Scientist: The starting design is a 75-residue minibinder against an ABM domain-containing protein from Basidiomycota.

Target: MVYTIIVHLKAKDLDSAEKIAWKLVDAATVYRKDKEQLGWLVHRDPKDPLKFAIVERFVNEASQKYHLENPYWLTFDPYVIPLLDGPMDLTRWEELPVPEPNQDSFEAGQKAQ

Binder: GEELSEEEKAELFAEVIEENPEEFIENYDEYKEEGGVYVVFAALRIFMSRIASDYELYDKFHQLYSKAAIELANQ

Predicted structure:
Amino acid sequence: MVYTIIVHLKAKDLDSAEKIAWKLVDAATVYRKDKEQLGWLVHRDPKDPLKFAIVERFVNEASQKYHLENPYWLTFDPYVIPLLDGPMDLTRWEELPVPEPNQDSFEAGQKAQ
Amino acid sequence: GEELSEEEKAELFAEVIEENPEEFIENYDEYKEEGGVYVVFAALRIFMSRIASDYELYDKFHQLYSKAAIELANQ
């Protein structure tokens, strides 16, 4: 089952926020390549320029180990963490399975024509 | 000689954390003084990676890890 981590971050100030934004984009280009990584997506709050969110999707819970083993954390964590207004807020989720459109649904639509 | 690399020291410190996680938290400053900020920071990462499925323990150590990250950045 797809395992998801959602991380919320808040920058100390606007200068820090711009540094965080740049670093988050850089990190996404690295972490998205991790084994069994389904997406490492970075977001900024549309109303509060200090707030960010990361959505990290893994094939399963065990897959997170490949992300944690990536040495990029030496570049990321010591740069980002000091720029934050408080600790990262990390939550853990199992993605609910949403069925993909299937042949039966497609075939049913064709028959109705 | 016989000098351990920073990575080898971090592995040894990670084993120290694993033996008694609470003792490491209580004596963090002493371990930092002994191994240096980088070694302790890396050891925390190694330990947390090994126990990532223990959410409570991971989150508890993530606070210390964040403290170490700030201290490392200030060097």

How does it sit?

Colleague: All structures and binding effects here are computed, not measured. From binder helix 3, Tyr38, Phe41, Arg45 and Ser49 cover target Leu68, Trp73, Leu74 and Pro78. From helix 4, Tyr55, Asp59 and Tyr65 make polar contacts with target Glu61, Arg92 and Asp77, respectively, while the helix's far end lies over target Ile81.

Scientist: With that as the current lead, does the Y55P, Y65F, A69G mutant improve binding?

Colleague: No, predicted binding declines sharply, and no reliable pose emerges. Both tyrosines lose their hydrogen-bonding groups, and proline and glycine may destabilise binder helix 4.

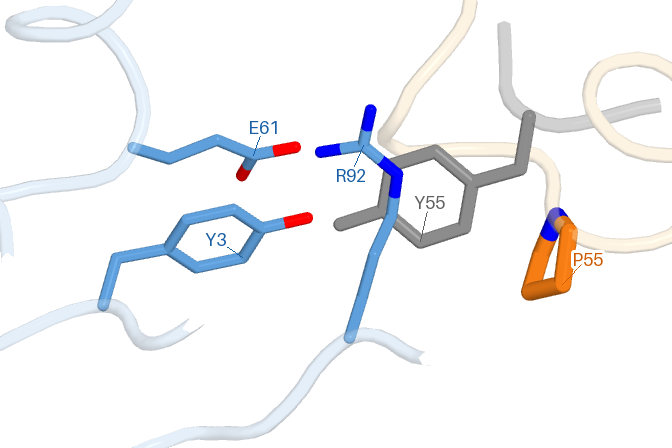
Y55P beside target Tyr3, Glu61 and Arg92, with the old side chain gray, the new orange and target residues blue. Only one of the repeated predictions is pictured each time, with dashes for its possible hydrogen bonds; the description keeps to bonds found in a majority of the models.

Scientist: Do F41K, Y55M and L72V make it a weaker binder?

Colleague: Yes, it's predicted to be far weaker, with its placement uncertain. Binder Phe41 rests against target Trp73, Leu74 and Pro78, a nonpolar patch that probably suits lysine poorly, and methionine cannot replace binder Tyr55's hydroxyl.

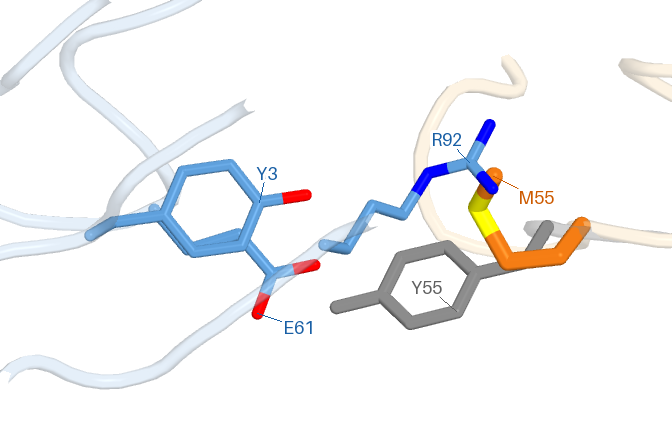
Y55M, overlaid on the earlier pose, near target Tyr3, Glu61 and Arg92.

Scientist: Are A42P, R45E and I70K favourable or unfavourable?

Colleague: Strongly unfavourable in the prediction, which gives no dependable pose. Binder Arg45 pairs with target Asp77, which glutamate would likely repel, and proline may distort helix 3.

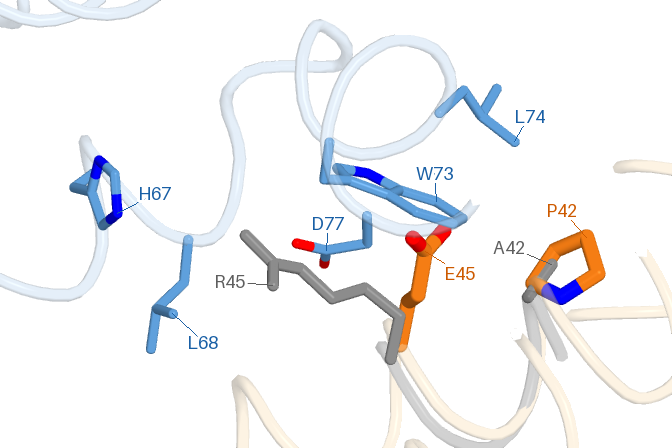
R45E and A42P, overlaid on the earlier pose, near target Leu68, Trp73 and Asp77.

Scientist: Do S49T, A52E and L72F compromise binding?

Colleague: Yes, they're predicted to. Binder Thr49 adds a backbone hydrogen bond with target Arg92, which Glu52 only grazes, and binder Phe72 reaches target Leu74. But the binder shifts and its Tyr55 leaves target Glu61 and Arg92, perhaps outweighing those gains.

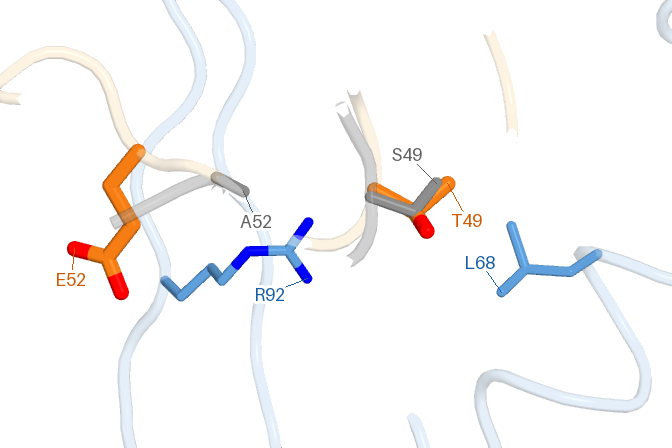
S49T and A52E near target Leu68 and Arg92, with the old binder overlaid on the new pose.

Scientist: Do Y38Q and D59H damage binding?

Colleague: They do; modelled binding suffers badly. Binder Tyr38's contact with target Leu74 goes, as does binder Asp59's salt bridge to target Arg92. Neither replacement finds a lasting partner.

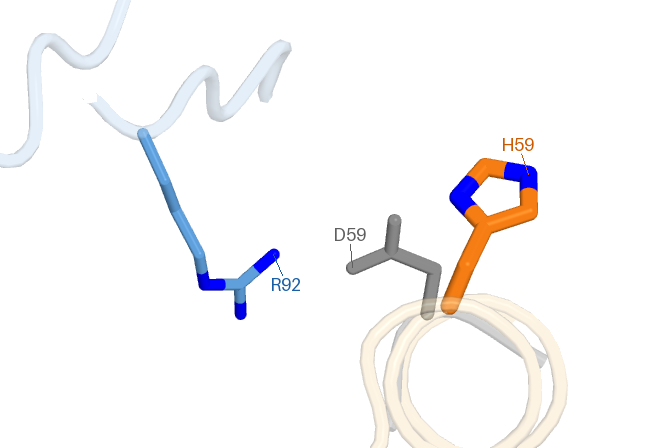
D59H beside target Arg92.

Scientist: Does the S49I, D59E mutant improve on the current lead?

Colleague: No, computed binding falls steeply. Binder Ile49 keeps target Leu68 and adds Glu69, but binder Glu59 loses the bridge to target Arg92. Its charge is unchanged, so side-chain length may matter.

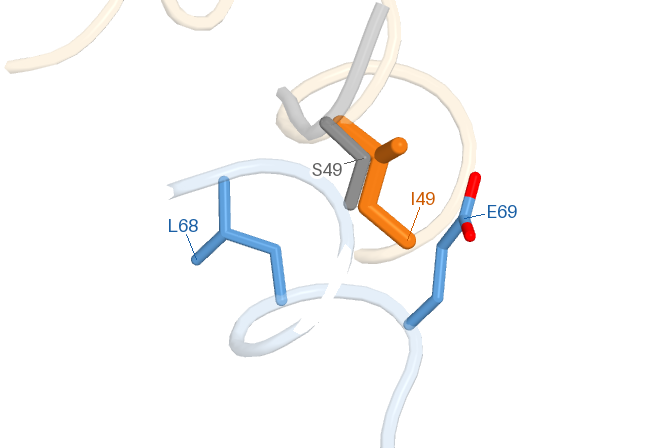
S49I beside target Leu68 and Glu69.

Scientist: Do L44M, Y55R and I70Q weaken it?

Colleague: Yes, greatly, by prediction, leaving no trustworthy pose. Arginine at binder position 55 could repel target Arg92, and glutamine may cover target Ile81 and Pro82 less well than isoleucine.

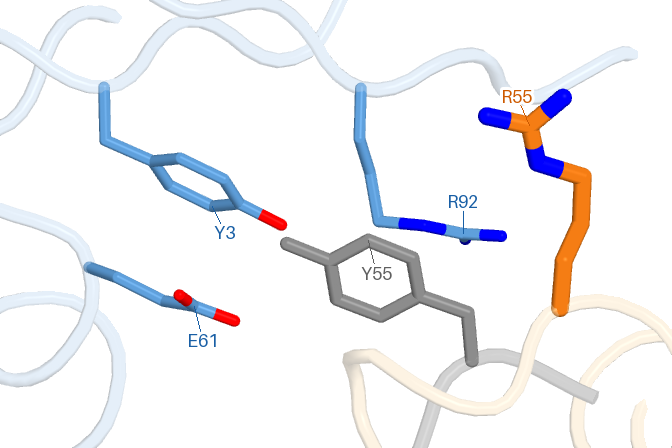
Y55R near target Tyr3, Glu61 and Arg92.

Scientist: Are S49V, Q63L and S66Q favourable or unfavourable?

Colleague: Favourable, as predicted binding goes, and this mutant becomes the current lead. Binder Val49 stays on target Leu68, and binder Leu63 gains target Pro87. Binder Gln66 extends beyond serine's contact with target Ile81 to Pro87 and Met88, hydrogen-bonding to the latter's backbone. Gripping that loop plausibly helps, though no swap is isolated.

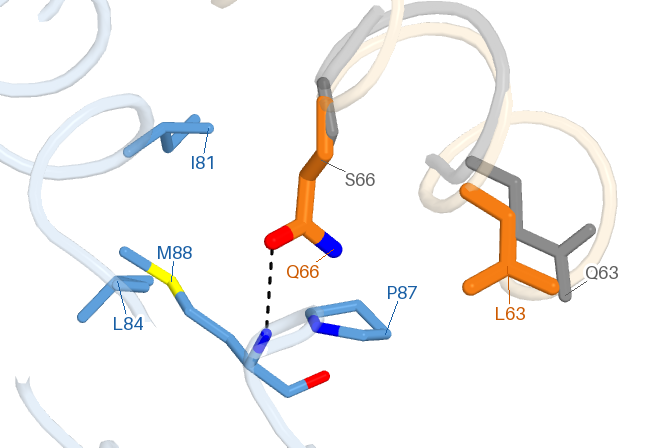
S66Q and Q63L beside target Ile81, Pro87 and Met88.

Scientist: Do F41Y, Y58N and Q66K compromise binding?

Colleague: Yes, severely in the prediction. Without a credible pose the cause is unclear, but lysine may forfeit binder Gln66's hydrogen bond, and binder Tyr41 brings a hydroxyl to a nonpolar contact.

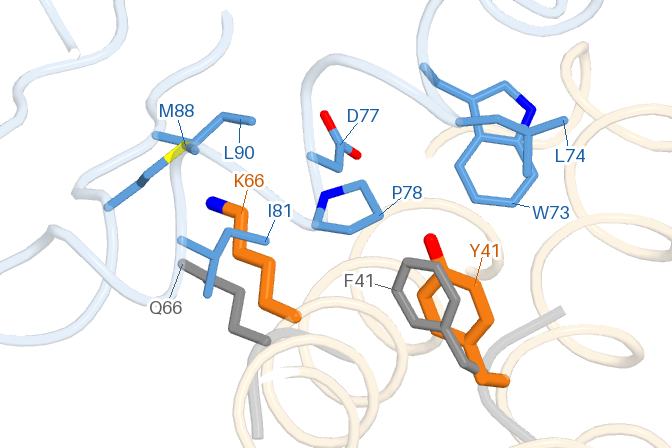
Q66K and F41Y near target Trp73, Pro78, Ile81 and Met88.

Scientist: Is there any damage from L63A and A69I?

Colleague: There is; predicted binding suffers. Binder Ile69 spreads from target Ile81 onto Asp77, Pro78 and Pro82, but binder Ala63 and Gln66 lose packing against target Pro87 and Met88, respectively. The extra contact apparently doesn't compensate.

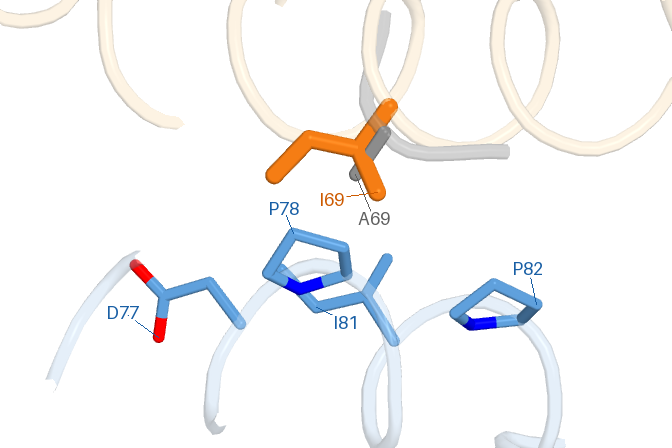
A69I beside target Asp77, Pro78, Ile81 and Pro82.

Scientist: Do R45K and I46Y improve binding?

Colleague: Yes, predicted binding improves, making this the current lead. Binder Lys45 stays on target Trp73 but lacks arginine's salt bridge to target Asp77, and binder Tyr46 merely brushes that tryptophan. The contacts don't explain the gain.

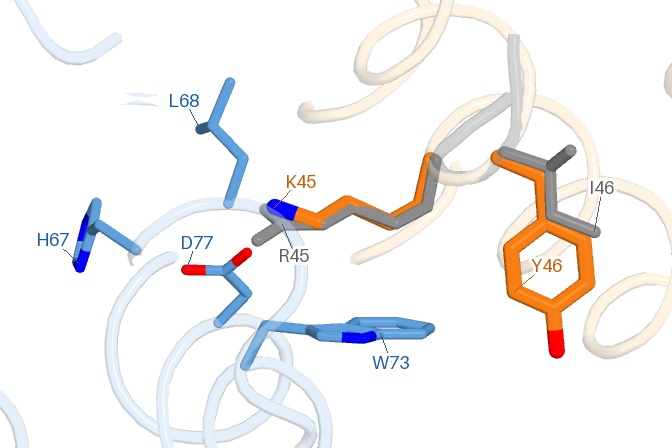
R45K and I46Y beside target Leu68, Trp73 and Asp77.

Scientist: Do H62F, I70K and L72Y make a weaker binder?

Colleague: No, a stronger one by prediction, and it becomes the current lead. Binder Phe62 settles against target Met88 and Leu90, which histidine only skims, and binder Tyr72 covers target Leu74 and Pro78. Larger rings probably suit these nonpolar surfaces. Binder Lys70 keeps target Ile81 and adds Pro82, so a swap from a losing mutant can also belong to a winner.

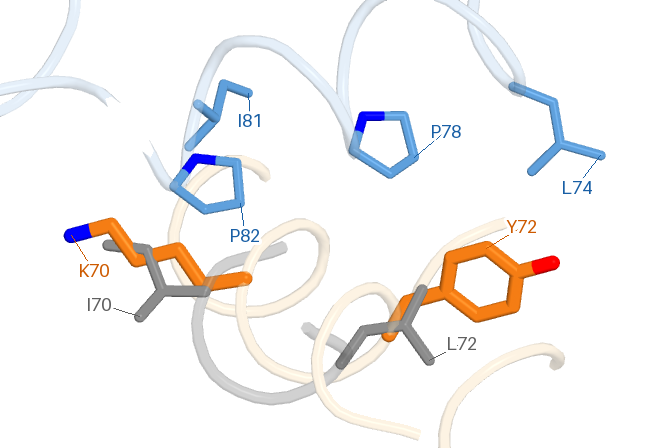
I70K and L72Y beside target Leu74, Pro78, Ile81 and Pro82.

Scientist: Are A42D, R50E and A73V favourable or unfavourable?

Colleague: Very unfavourable, as modelled. Binder Glu50 gains a salt bridge to target Lys65 and binder Val73 adds target Pro82, while binder Tyr38 leaves target Leu74. That hardly explains the drop; placing aspartate beside target Trp73 may be costly.

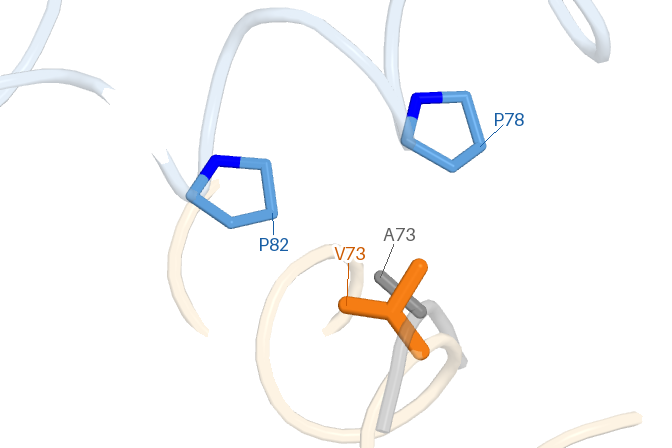
A73V beside target Pro78 and Pro82.

Scientist: Do K45F, F62M and L63Q compromise the current lead?

Colleague: Yes, predicted binding is far worse. Binder Phe45 meets target Leu68 and Trp73 but lacks the hydrogen bond to Leu68's backbone that lysine makes in the current lead. Binder Met62 and Gln66 lose target Met88, and binder Gln63 loses target Pro87, again suggesting that the loop matters.

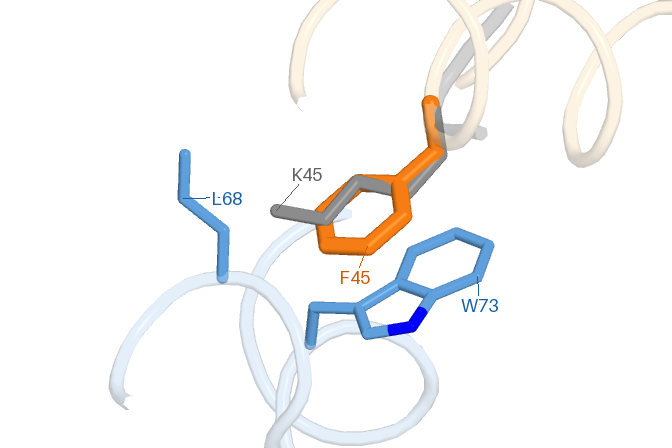
K45F beside target Leu68 and Trp73.

Scientist: Do A42V, Y46A and Q66F damage binding?

Colleague: They do; computed binding suffers heavily. Binder Phe66 keeps glutamine's neighbours but cannot hydrogen-bond to target Met88's backbone. Binder Ala46 and Tyr38 also lose touch with the target, so the blame may be shared.

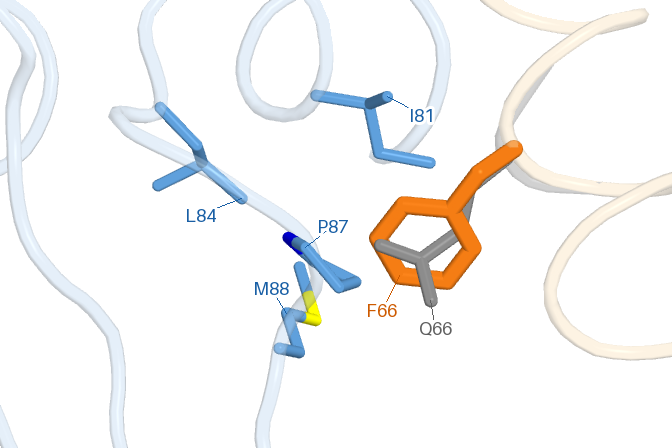
Q66F beside target Ile81, Pro87 and Met88.

Scientist: Is binding improved by Y55K, D59E and Y65M?

Colleague: No, it's predicted to decline sharply, with no reliable placement. These swaps replace the binder's polar partners for target Tyr3, Glu61, Arg92 and Asp77 at once, probably removing its anchors.

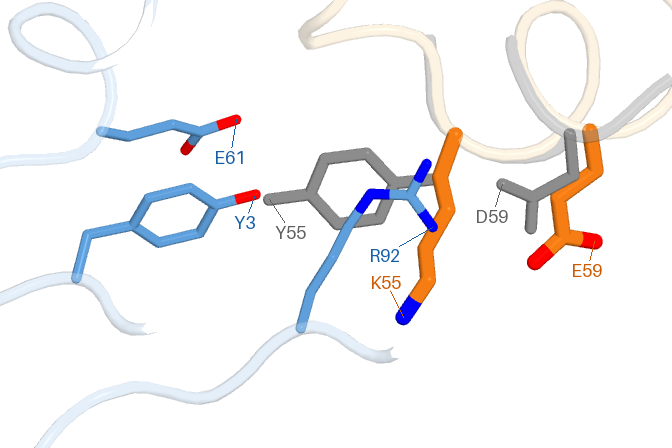
Y55K and D59E, overlaid on the earlier pose, near target Tyr3, Glu61 and Arg92.

Scientist: Do K45R, Q66A and Y72L weaken it?

Colleague: Yes, expected binding is much weaker. Binder Arg45 regains the bridge to target Asp77, but binder Ala66 cannot reach the target loop, and binder Leu72 loses target Leu74 and scarcely meets Pro78. The bridge seems insufficient to offset that.

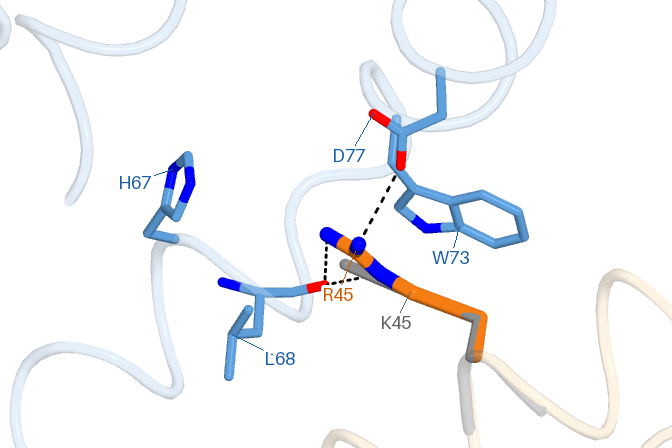
K45R beside target Leu68, Trp73 and Asp77.

Scientist: Which design comes out best?

Colleague: The one carrying R45K, I46Y, S49V, H62F, Q63L, S66Q, I70K and L72Y. It's predicted to bind far better than the start, with a confidently modelled interface.

Sequence: GEELSEEEKAELFAEVIEENPEEFIENYDEYKEEGGVYVVFAALKYFMVRIASDYELYDKFFLLYQKAAKEYANQ

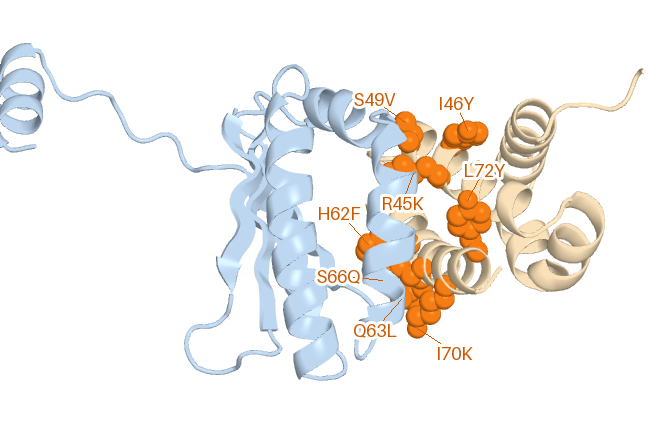
The final complex, with the target pale blue, the binder pale orange and side chains that differ from the start as orange spheres.

Scientist: What does this target want from a binder?

Colleague: The predictions favour keeping the binder's polar anchors: Tyr55 for target Tyr3 and Glu61, a short acidic Asp59 for target Arg92, and Tyr65 for target Asp77. They favour aromatics at binder positions 38, 41 and 72 over target Trp73, Leu74 and Pro78, with binder Lys45 and a compact Val49 by target Leu68. Around target Pro87, Met88 and Leu90, they prefer the binder's nonpolar Phe62 and Leu63, plus Gln66 to bond with the target backbone.

Because swaps come in groups, the cautions are inferences: avoid prolines in the binder's helices, acids at its positions 42 and 45, and extra contacts that come at the cost of the anchors or the grip on the loop.